The binder covers an exposed strand edge on its target, a thioesterase domain-containing protein, along with the loop that follows the strand and part of a neighbouring helix. All structures and effects described here are computed by a structure prediction model, not measured, and real binding may differ.

Target sequence: MSEPFSVRITVRGYETDTQGHVNQSVYLNYAEHARWSLLQAAGISQQDLVARGVGPVALETTIRYRRELVAGDEVDVTCVFEWTAGKTFRIVQVMRRADGTVAAELTGLGGLLDLTARRMVDSPQDCFRELASDPGLFGLRPADSPSAQG

Starting minibinder, 80 residues: GRLSFDELEALEAALSVFDFLSPNVIRHQVVYEKGDFRLIIDYDAASNRIDVSIYVGNKKREYSFEASSDYKARVKALLS

Predicted starting complex, target first:
């Protein structure tokens, strides 16, 4: 399947302002929910990260607001991790209404923070690969040797 | 010039997003676009500055504030 991971959110009334539009800060909550949903789908719970002594951090973010959302809207929020060598990775997310209209776009630069040392983990890829039951959802190859199936 | 009521509401909403940033953010940008109105707000931790760029049609206004200041109120007052 070439479609990116996504999660469906129904906008709730208390998330809107007096004009009936979703508050701009709530879009950040939708994006964060989708990121945690992807981690969980790949087999990484928040508790797994805490037990490992690490936490995801956002270092740089850009959010583009393109269309208003209103209560009752169905919104698909995608989440794609893009890996490079080193301590950081990119995250790309699109928030799309059911009619296909793009409501918002978020790009970010993230990493993993060692919660005790207060330093960035050197290889977030290795950490995620070790914790995940399905690293392929992140676009990560399984650790090491090819399986007998290929 | 003077922003419309809707443009001022968009500005205030976009500025409020910065209250919700994680403490580790070194750079954050908000881009809001509607019609011929475009708003770009950029935070840079190294300089500790908030830069606000407002485009209405072919006109551009730029402001720069220290992030620890009352920049939200100051920007709104300048453009009300």
């Amino acid at each position: 399947m070439s479609e990116p991971f996504s999660v469906r959110i129904t906008v709730r009334g208390y998330e809107t302002d007096t004009q009936g539009h979703v508050n701009q800060s709530v879009y950040l909550n939708y994006a964060e929910h989708a990121r945690w949903s992807l981690l969980q789908a790949a087999g990484i719970s928040q508790q797994d990260l805490v037990a490992r002594g690490v936490g995801p951090v956002a270092l740089e973010t850009t959010i583009r607001y393109r269309r208003e959302l209103v209560a009752g809207d169905e919104v698909d929020v995608t989440c794609v991790f893009e890996w490079t060598a080193g301590k950081t990775f990119r995250i790309v997310q699109v928030m799309r209404r059911a009619d296909g209209t793009v409501a918002a776009e978020l790009t970010g630069l993230g990493g993993l923070l060692d919660l005790t040392a207060r330093r960035m983990v050197d290889s977030p890829q290795d950490c995620f690969r070790e914790l995940a039951s399905d690293p392929g959802l992140f676009g990560l190859r399984p650790a090491d040797s090819p399986s007998a199936q290929g | 010039g003077r922003l419309s009521f809707d443009e001022l509401e968009a500005l205030e909403a976009a500025l409020s997003v910065f209250d919700f940033l994680s403490p580790n953010v070194i750079r954050h940008q908000v881009v809001y676009e509607k019609g011929d109105f475009r708003l770009i707000i950029d935070y840079d931790a190294a300089s500790n500055r908030i830069d606000v760029s407002i485009y209405v049609g072919n006109k551009k206004r730029e402001y720069s504030f220290e992030a620890s200041s009352d920049y939200k109120a100051r920007v709104k007052a300048l453009l009300s």

The binder's first strand and the loop leading into it form backbone hydrogen bonds with target L59, T61, I63 and Y65, while its first helix rests against target Q24 and L28. Each candidate makes one or more replacements in the parent sequence, meaning the best binder so far, and is compared with it.

Problem: V17, in the binder's first helix, lies against target Q24 and L28. What does V17->Q do?

Solution: Predicted binding is greatly reduced, and the binder can no longer be placed reliably. A longer, polar side chain probably fits poorly where compact valine meets the target helix.

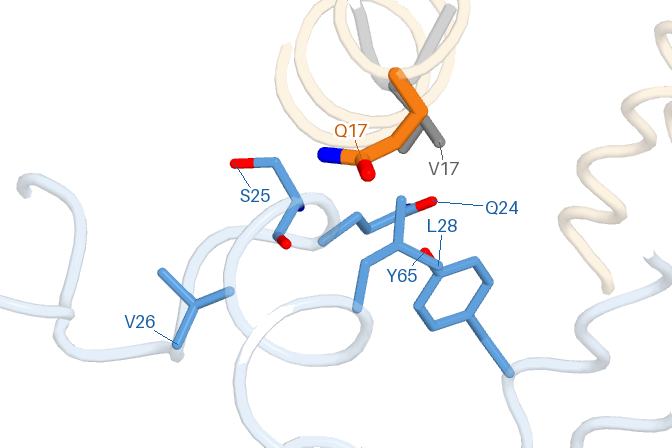
V17->Q overlaid on the parent's pose, with the old side chain gray, the new one orange, and target residues including Q24 and L28 blue. In every panel, a dashed line is a polar contact in that particular model; the text follows the consensus of the predictions, so the two can differ.

Problem: Binder A14, in the first helix, grazes target Q24, and binder loop residue S22 has no lasting contact. How does A14->R/S22->Y fare?

Solution: The pair sharply reduces predicted binding. No dependable arrangement emerges. Either larger side chain might crowd its surroundings, but their effects cannot be separated.

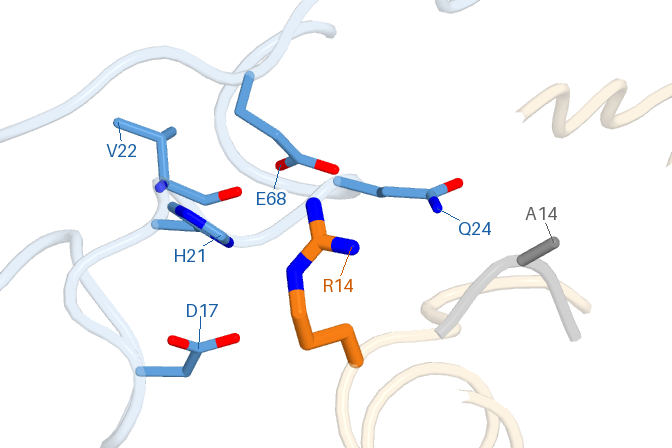
A14->R overlaid on the parent's pose, near target D17, Q24 and E68.

Problem: K34, in the binder's first strand, makes no consistent contact with the target. What follows from K34->R?

Solution: Predicted binding is improved, and this candidate becomes the parent sequence. The arginine lies along target R66 and R67, hydrogen bonds to the backbone of Y65 and R66, and forms a salt bridge with E68. Since the charge stays the same, the gain likely comes from its broad guanidinium group, which can reach several acceptors at once.

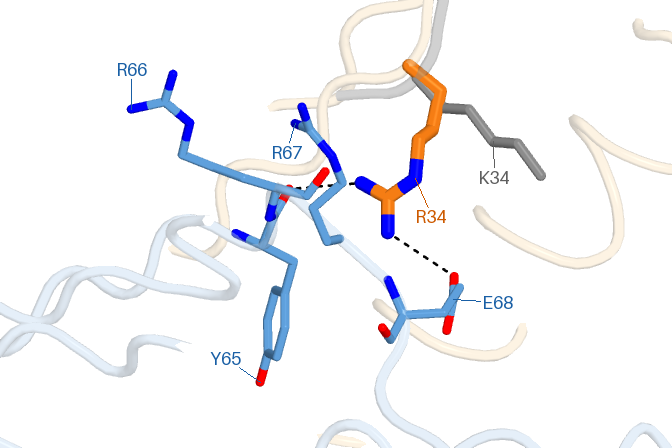
K34->R beside target Y65, R66, R67 and E68.

Problem: Binder strand residue R27 pairs through its backbone with target L59 and T61 and leans on E60. What happens with R27->N?

Solution: There is a large reduction in predicted binding, leaving the binder's position uncertain. Asparagine removes a positive charge beside acidic target E60 and is a poorer strand former, and either could matter.

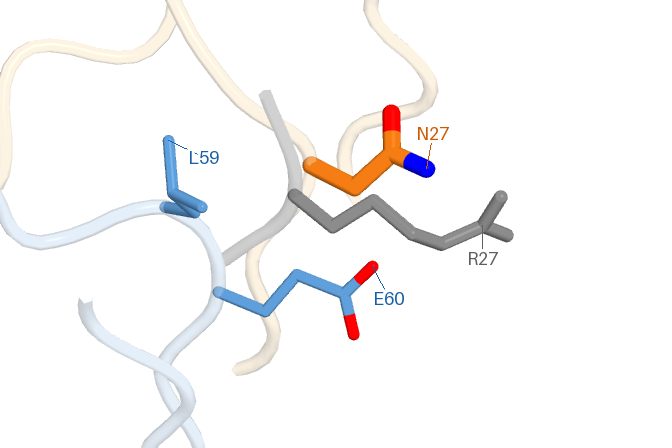
R27->N overlaid on the parent's pose, beside target L59 and E60.

Problem: A13, in the binder's first helix, sits against target Q24. What is the effect of A13->T?

Solution: Predicted binding is strongly reduced. Threonine only brushes target Q24. It branches close to the backbone, which may suit neither the helix nor the close approach to the target.

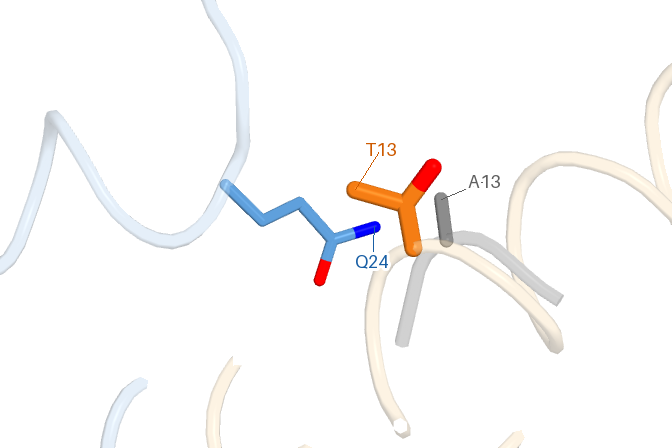
A13->T next to target Q24.

Problem: In the current parent sequence, helix residue V17 contacts target Q24. How does V17->A compare?

Solution: This replacement reduces predicted binding. Alanine loses the contact with target Q24 and scarcely reaches L28, suggesting that valine's extra methyl groups fill useful space between the helices.

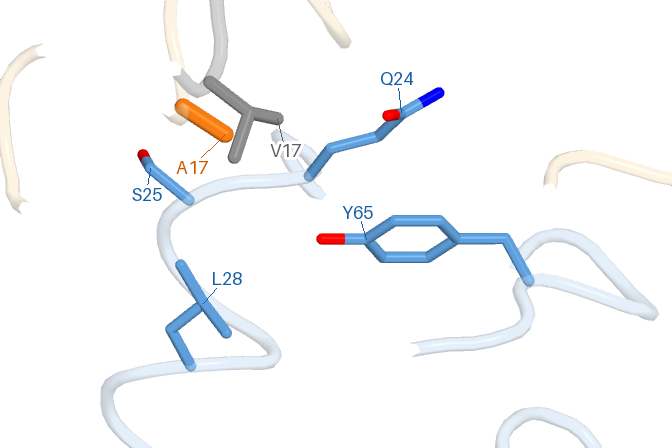
V17->A with target Q24, S25, L28 and Y65.

Problem: Binder strand residue V31 makes backbone hydrogen bonds with target I63 and Y65 and rests on R64. What does V31->I do?

Solution: Predicted binding is essentially unchanged, so the parent sequence stays. Isoleucine makes the same contacts, consistent with both residues being branched, hydrophobic and well suited to strands.

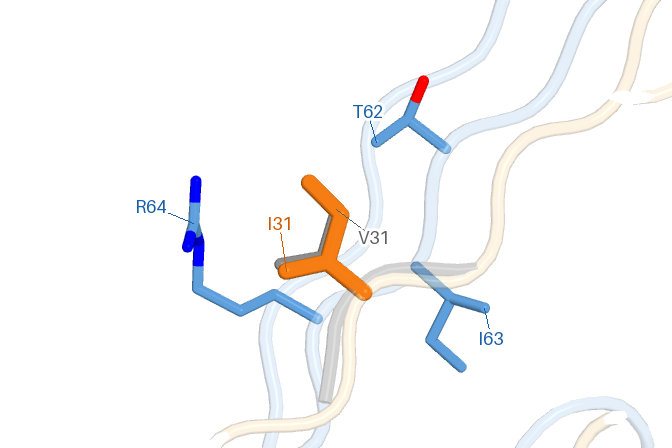
V31->I opposite target T62, I63 and R64.

Problem: Binder helix residue A13 touches target Q24. On the binder strand, R27 pairs with target L59 and T61, H28 hydrogen bonds to target T61, and R34 engages target Y65 through E68. What comes of A13->H/R27->Y/H28->T/R34->W?

Solution: Together they greatly reduce predicted binding, and no trustworthy complex results. Losing the polar network of binder R34 is a plausible cause, although any of the replacements may contribute.

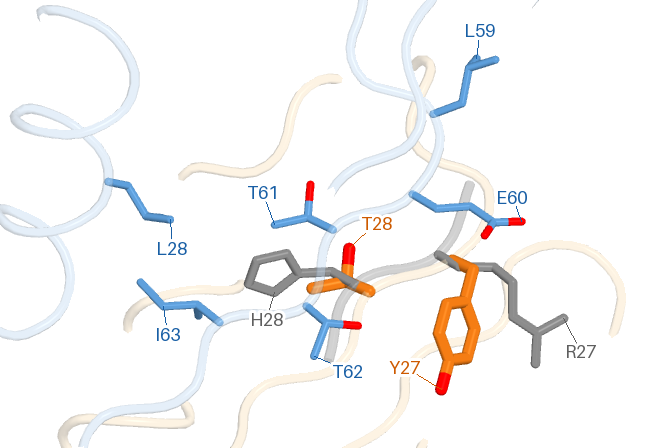
R27->Y/H28->T near target L28, E60 and T61.

Problem: Binder loop residue I26 pairs with target L59. In the binder strand, Q29 pairs with target T61 and I63 and hydrogen bonds to T62, V30 touches target Y65, and R34 holds the target loop. How does I26->V/Q29->Y/V30->L/R34->H fare?

Solution: Predicted binding is reduced by a wide margin. The binder finds no clear placement. Histidine is shorter than arginine and mostly neutral, so it probably cannot keep the salt bridge to target E68, but the cause is not isolated.

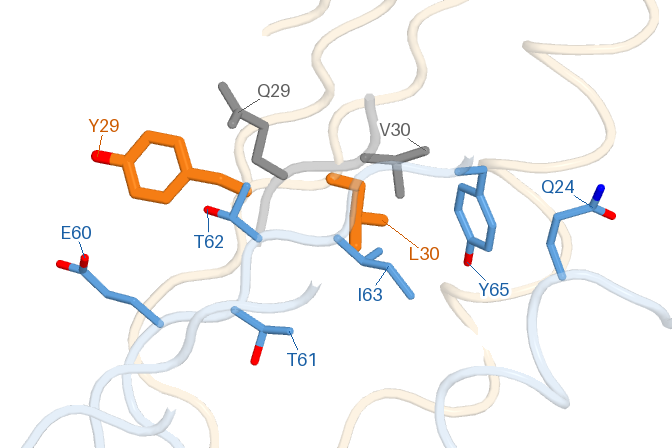
Q29->Y/V30->L with target T61, T62, I63 and Y65.

Problem: Binder A13 offers target Q24 a single methyl group from the helix. What happens with A13->Q?

Solution: The replacement improves predicted binding and is carried forward. Glutamine lies against target N23 and Q24, hydrogen bonding to N23 and the Q24 backbone. The backbone of binder A10 also gains a hydrogen bond to target Q24. Unlike threonine, glutamine suits a helix and appears long enough to reach these polar partners.

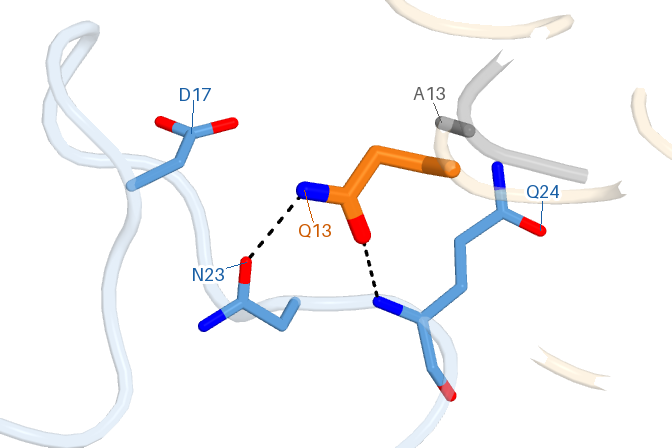
A13->Q near target D17, N23 and Q24.

Problem: In the binder helix, E9 grazes target Q19, A14 grazes target Q24, and V17 meets target Q24, S25 and L28. Binder R27 pairs with the target strand beside E60. What does E9->K/A14->M/V17->I/R27->F do?

Solution: Predicted binding is heavily reduced, with no reliable arrangement to inspect. Added bulk between the helices or the lost charge near target E60 could be responsible.

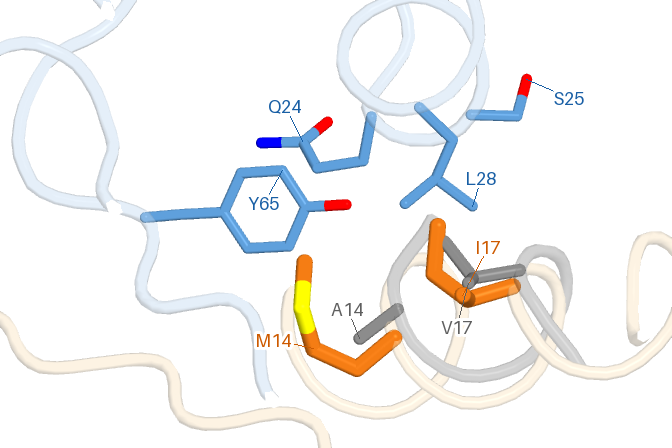
A14->M/V17->I with target Q24, S25, L28 and Y65.

Problem: Binder E9, V17 and R27 have those same contacts, and binder loop residue N24 rests on target V57. What is the result of E9->T/V17->Y/N24->V/R27->Y?

Solution: This candidate also has greatly reduced predicted binding and an uncertain position. Tyrosine may be too large for valine's space, though the accompanying replacements prevent a firm conclusion.

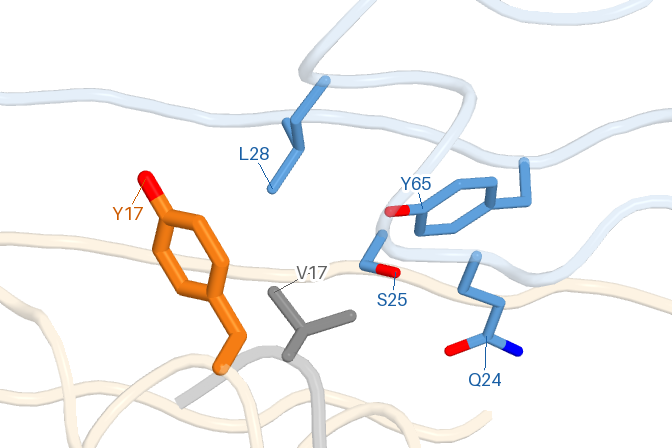
V17->Y beside target Q24, S25, L28 and Y65.

Problem: Binder helix residue Q13 hydrogen bonds to target N23 and Q24, while binder strand residue V31 pairs with target I63 and Y65 and touches R64. How does Q13->H/V31->A compare?

Solution: Predicted binding is steeply reduced, and the complex is poorly defined. Histidine may miss glutamine's hydrogen bonds, while alanine offers less packing and favors strands less. Either or both could explain the drop.

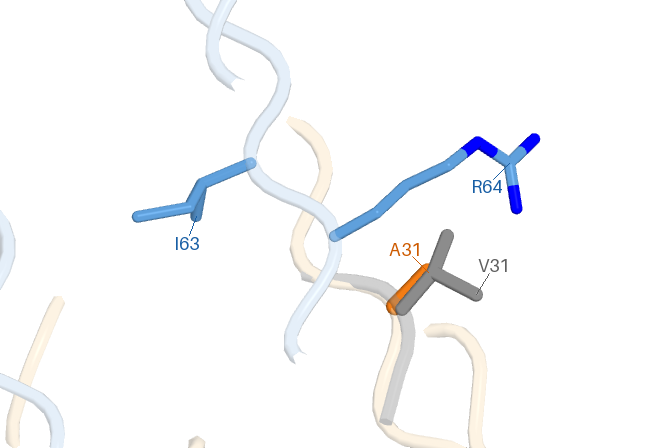
V31->A opposite target I63 and R64.

Problem: Y32, in the binder strand, lies against target Y65 and hydrogen bonds to E68. What follows from Y32->V?

Solution: A large reduction in predicted binding follows. Valine still touches target Y65 but loses the bond to E68. The bond from binder A10 to target Q24 and the packing of binder Q13 against target N23 also disappear, so tyrosine may help position the helix as well.

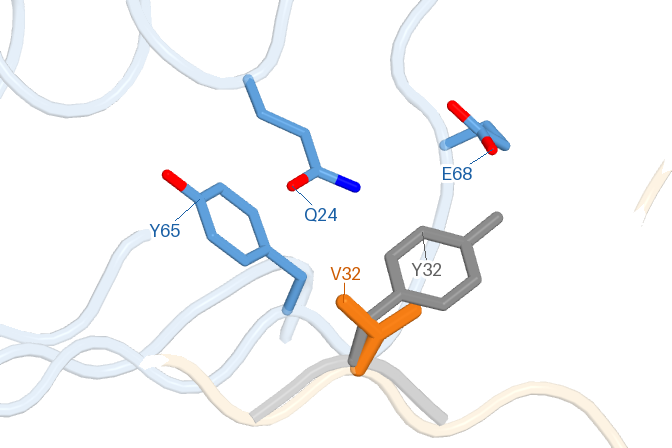
Y32->V with target Q24, Y65 and E68.

Problem: V25, in the loop before the binder's first strand, touches target A58. What does V25->I do?

Solution: Predicted binding is improved, giving a new parent sequence. Isoleucine contacts both target A58 and L59. The extra hydrophobic contact probably helps in this version of the loop.

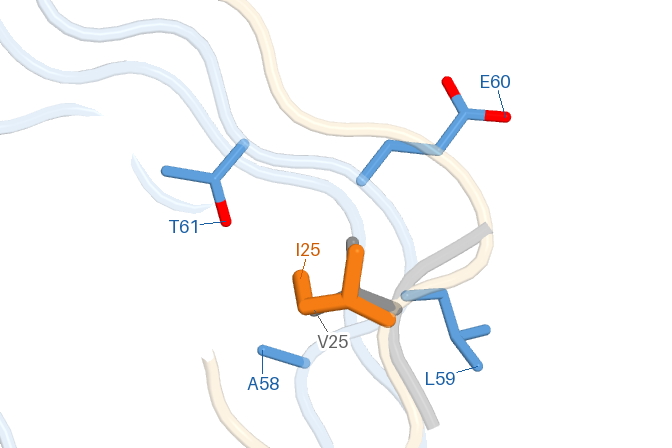
V25->I beside target A58, L59 and E60.

Problem: Binder strand residue H28 now rests against target L28 and T61, and binder V31 still pairs with target I63 and Y65 beside R64. What comes of H28->V/V31->I?

Solution: The pair improves predicted binding, and both replacements are kept. Binder V28 only skims target T61, while I31 preserves valine's contacts. Binder I25 and E33 gain packing against target E60 and R64 respectively, and binder V17 loses target S25. Because V31->I alone made little difference earlier, valine's strand preference at position 28 is a possible explanation, but H28->V is not tested alone.

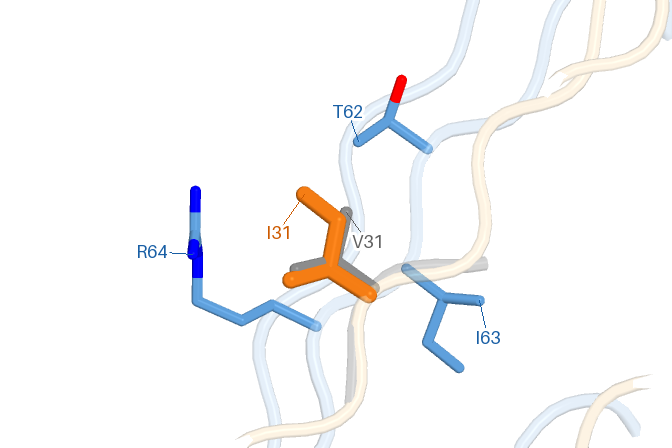
V31->I with target T62, I63 and R64.

Problem: In the binder loop, N24 touches target V57, and I25 touches target A58, L59 and E60. I50 and E66, in the binder's third and fourth strands, have no persistent target contact. How does N24->Q/I25->A/I50->V/E66->S fare?

Solution: Predicted binding is improved, and all four replacements are retained. Binder Q24 keeps the contact with target V57, but A25 hardly reaches target A58 and L59. The hydrogen bond from binder A10 to target Q24 is lost, as is a salt bridge that binder R27 makes with target E60 in the parent sequence. These contacts do not explain the gain, and no single replacement can be credited.

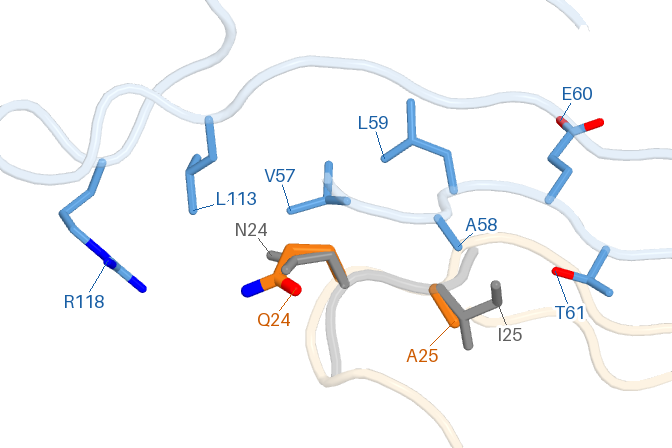
N24->Q/I25->A near target V57, A58, L59 and E60.

This last candidate is the best overall, with predicted binding greatly improved over the start and a confidently modelled interface. It carries A13->Q/N24->Q/V25->A/H28->V/V31->I/K34->R/I50->V/E66->S.

Final sequence: GRLSFDELEALEQALSVFDFLSPQAIRVQVIYERGDFRLIIDYDAASNRVDVSIYVGNKKREYSFSASSDYKARVKALLS

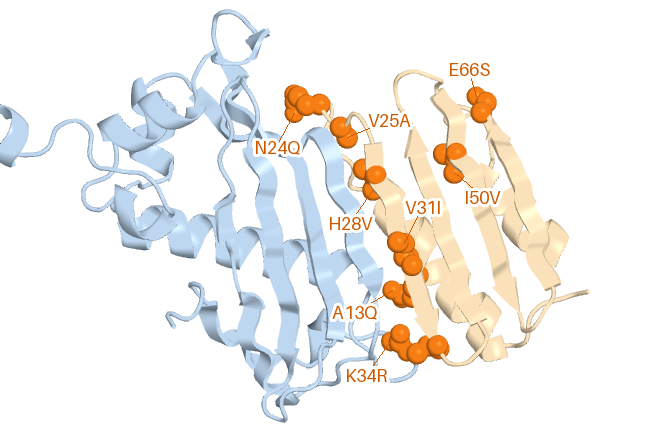
The final complex, with the target pale blue, the binder pale orange, and side chains that differ from the start as orange spheres.

The predictions favor a binder that extends the target's sheet, using the backbone at binder positions 26, 27, 29, 31 and 33 to pair with target L59 through Y65. Valine or isoleucine suits position 31. Near the target loop, they favor tyrosine at binder position 32 and arginine at 34, both engaging target E68, while binder E33 pairs its charge with target R64 and R66. Against the target helix, they favor a long, polar glutamine at binder position 13 and a compact valine at 17. Position 25 appears more permissive, since improved candidates carry either isoleucine or alanine.

The predictions argue against threonine at binder position 13, glutamine or alanine at 17, asparagine at 27 and valine at 32. Aromatic replacements at 13, 17, 27 and 34 also merit caution, although that evidence comes only from candidates with several replacements.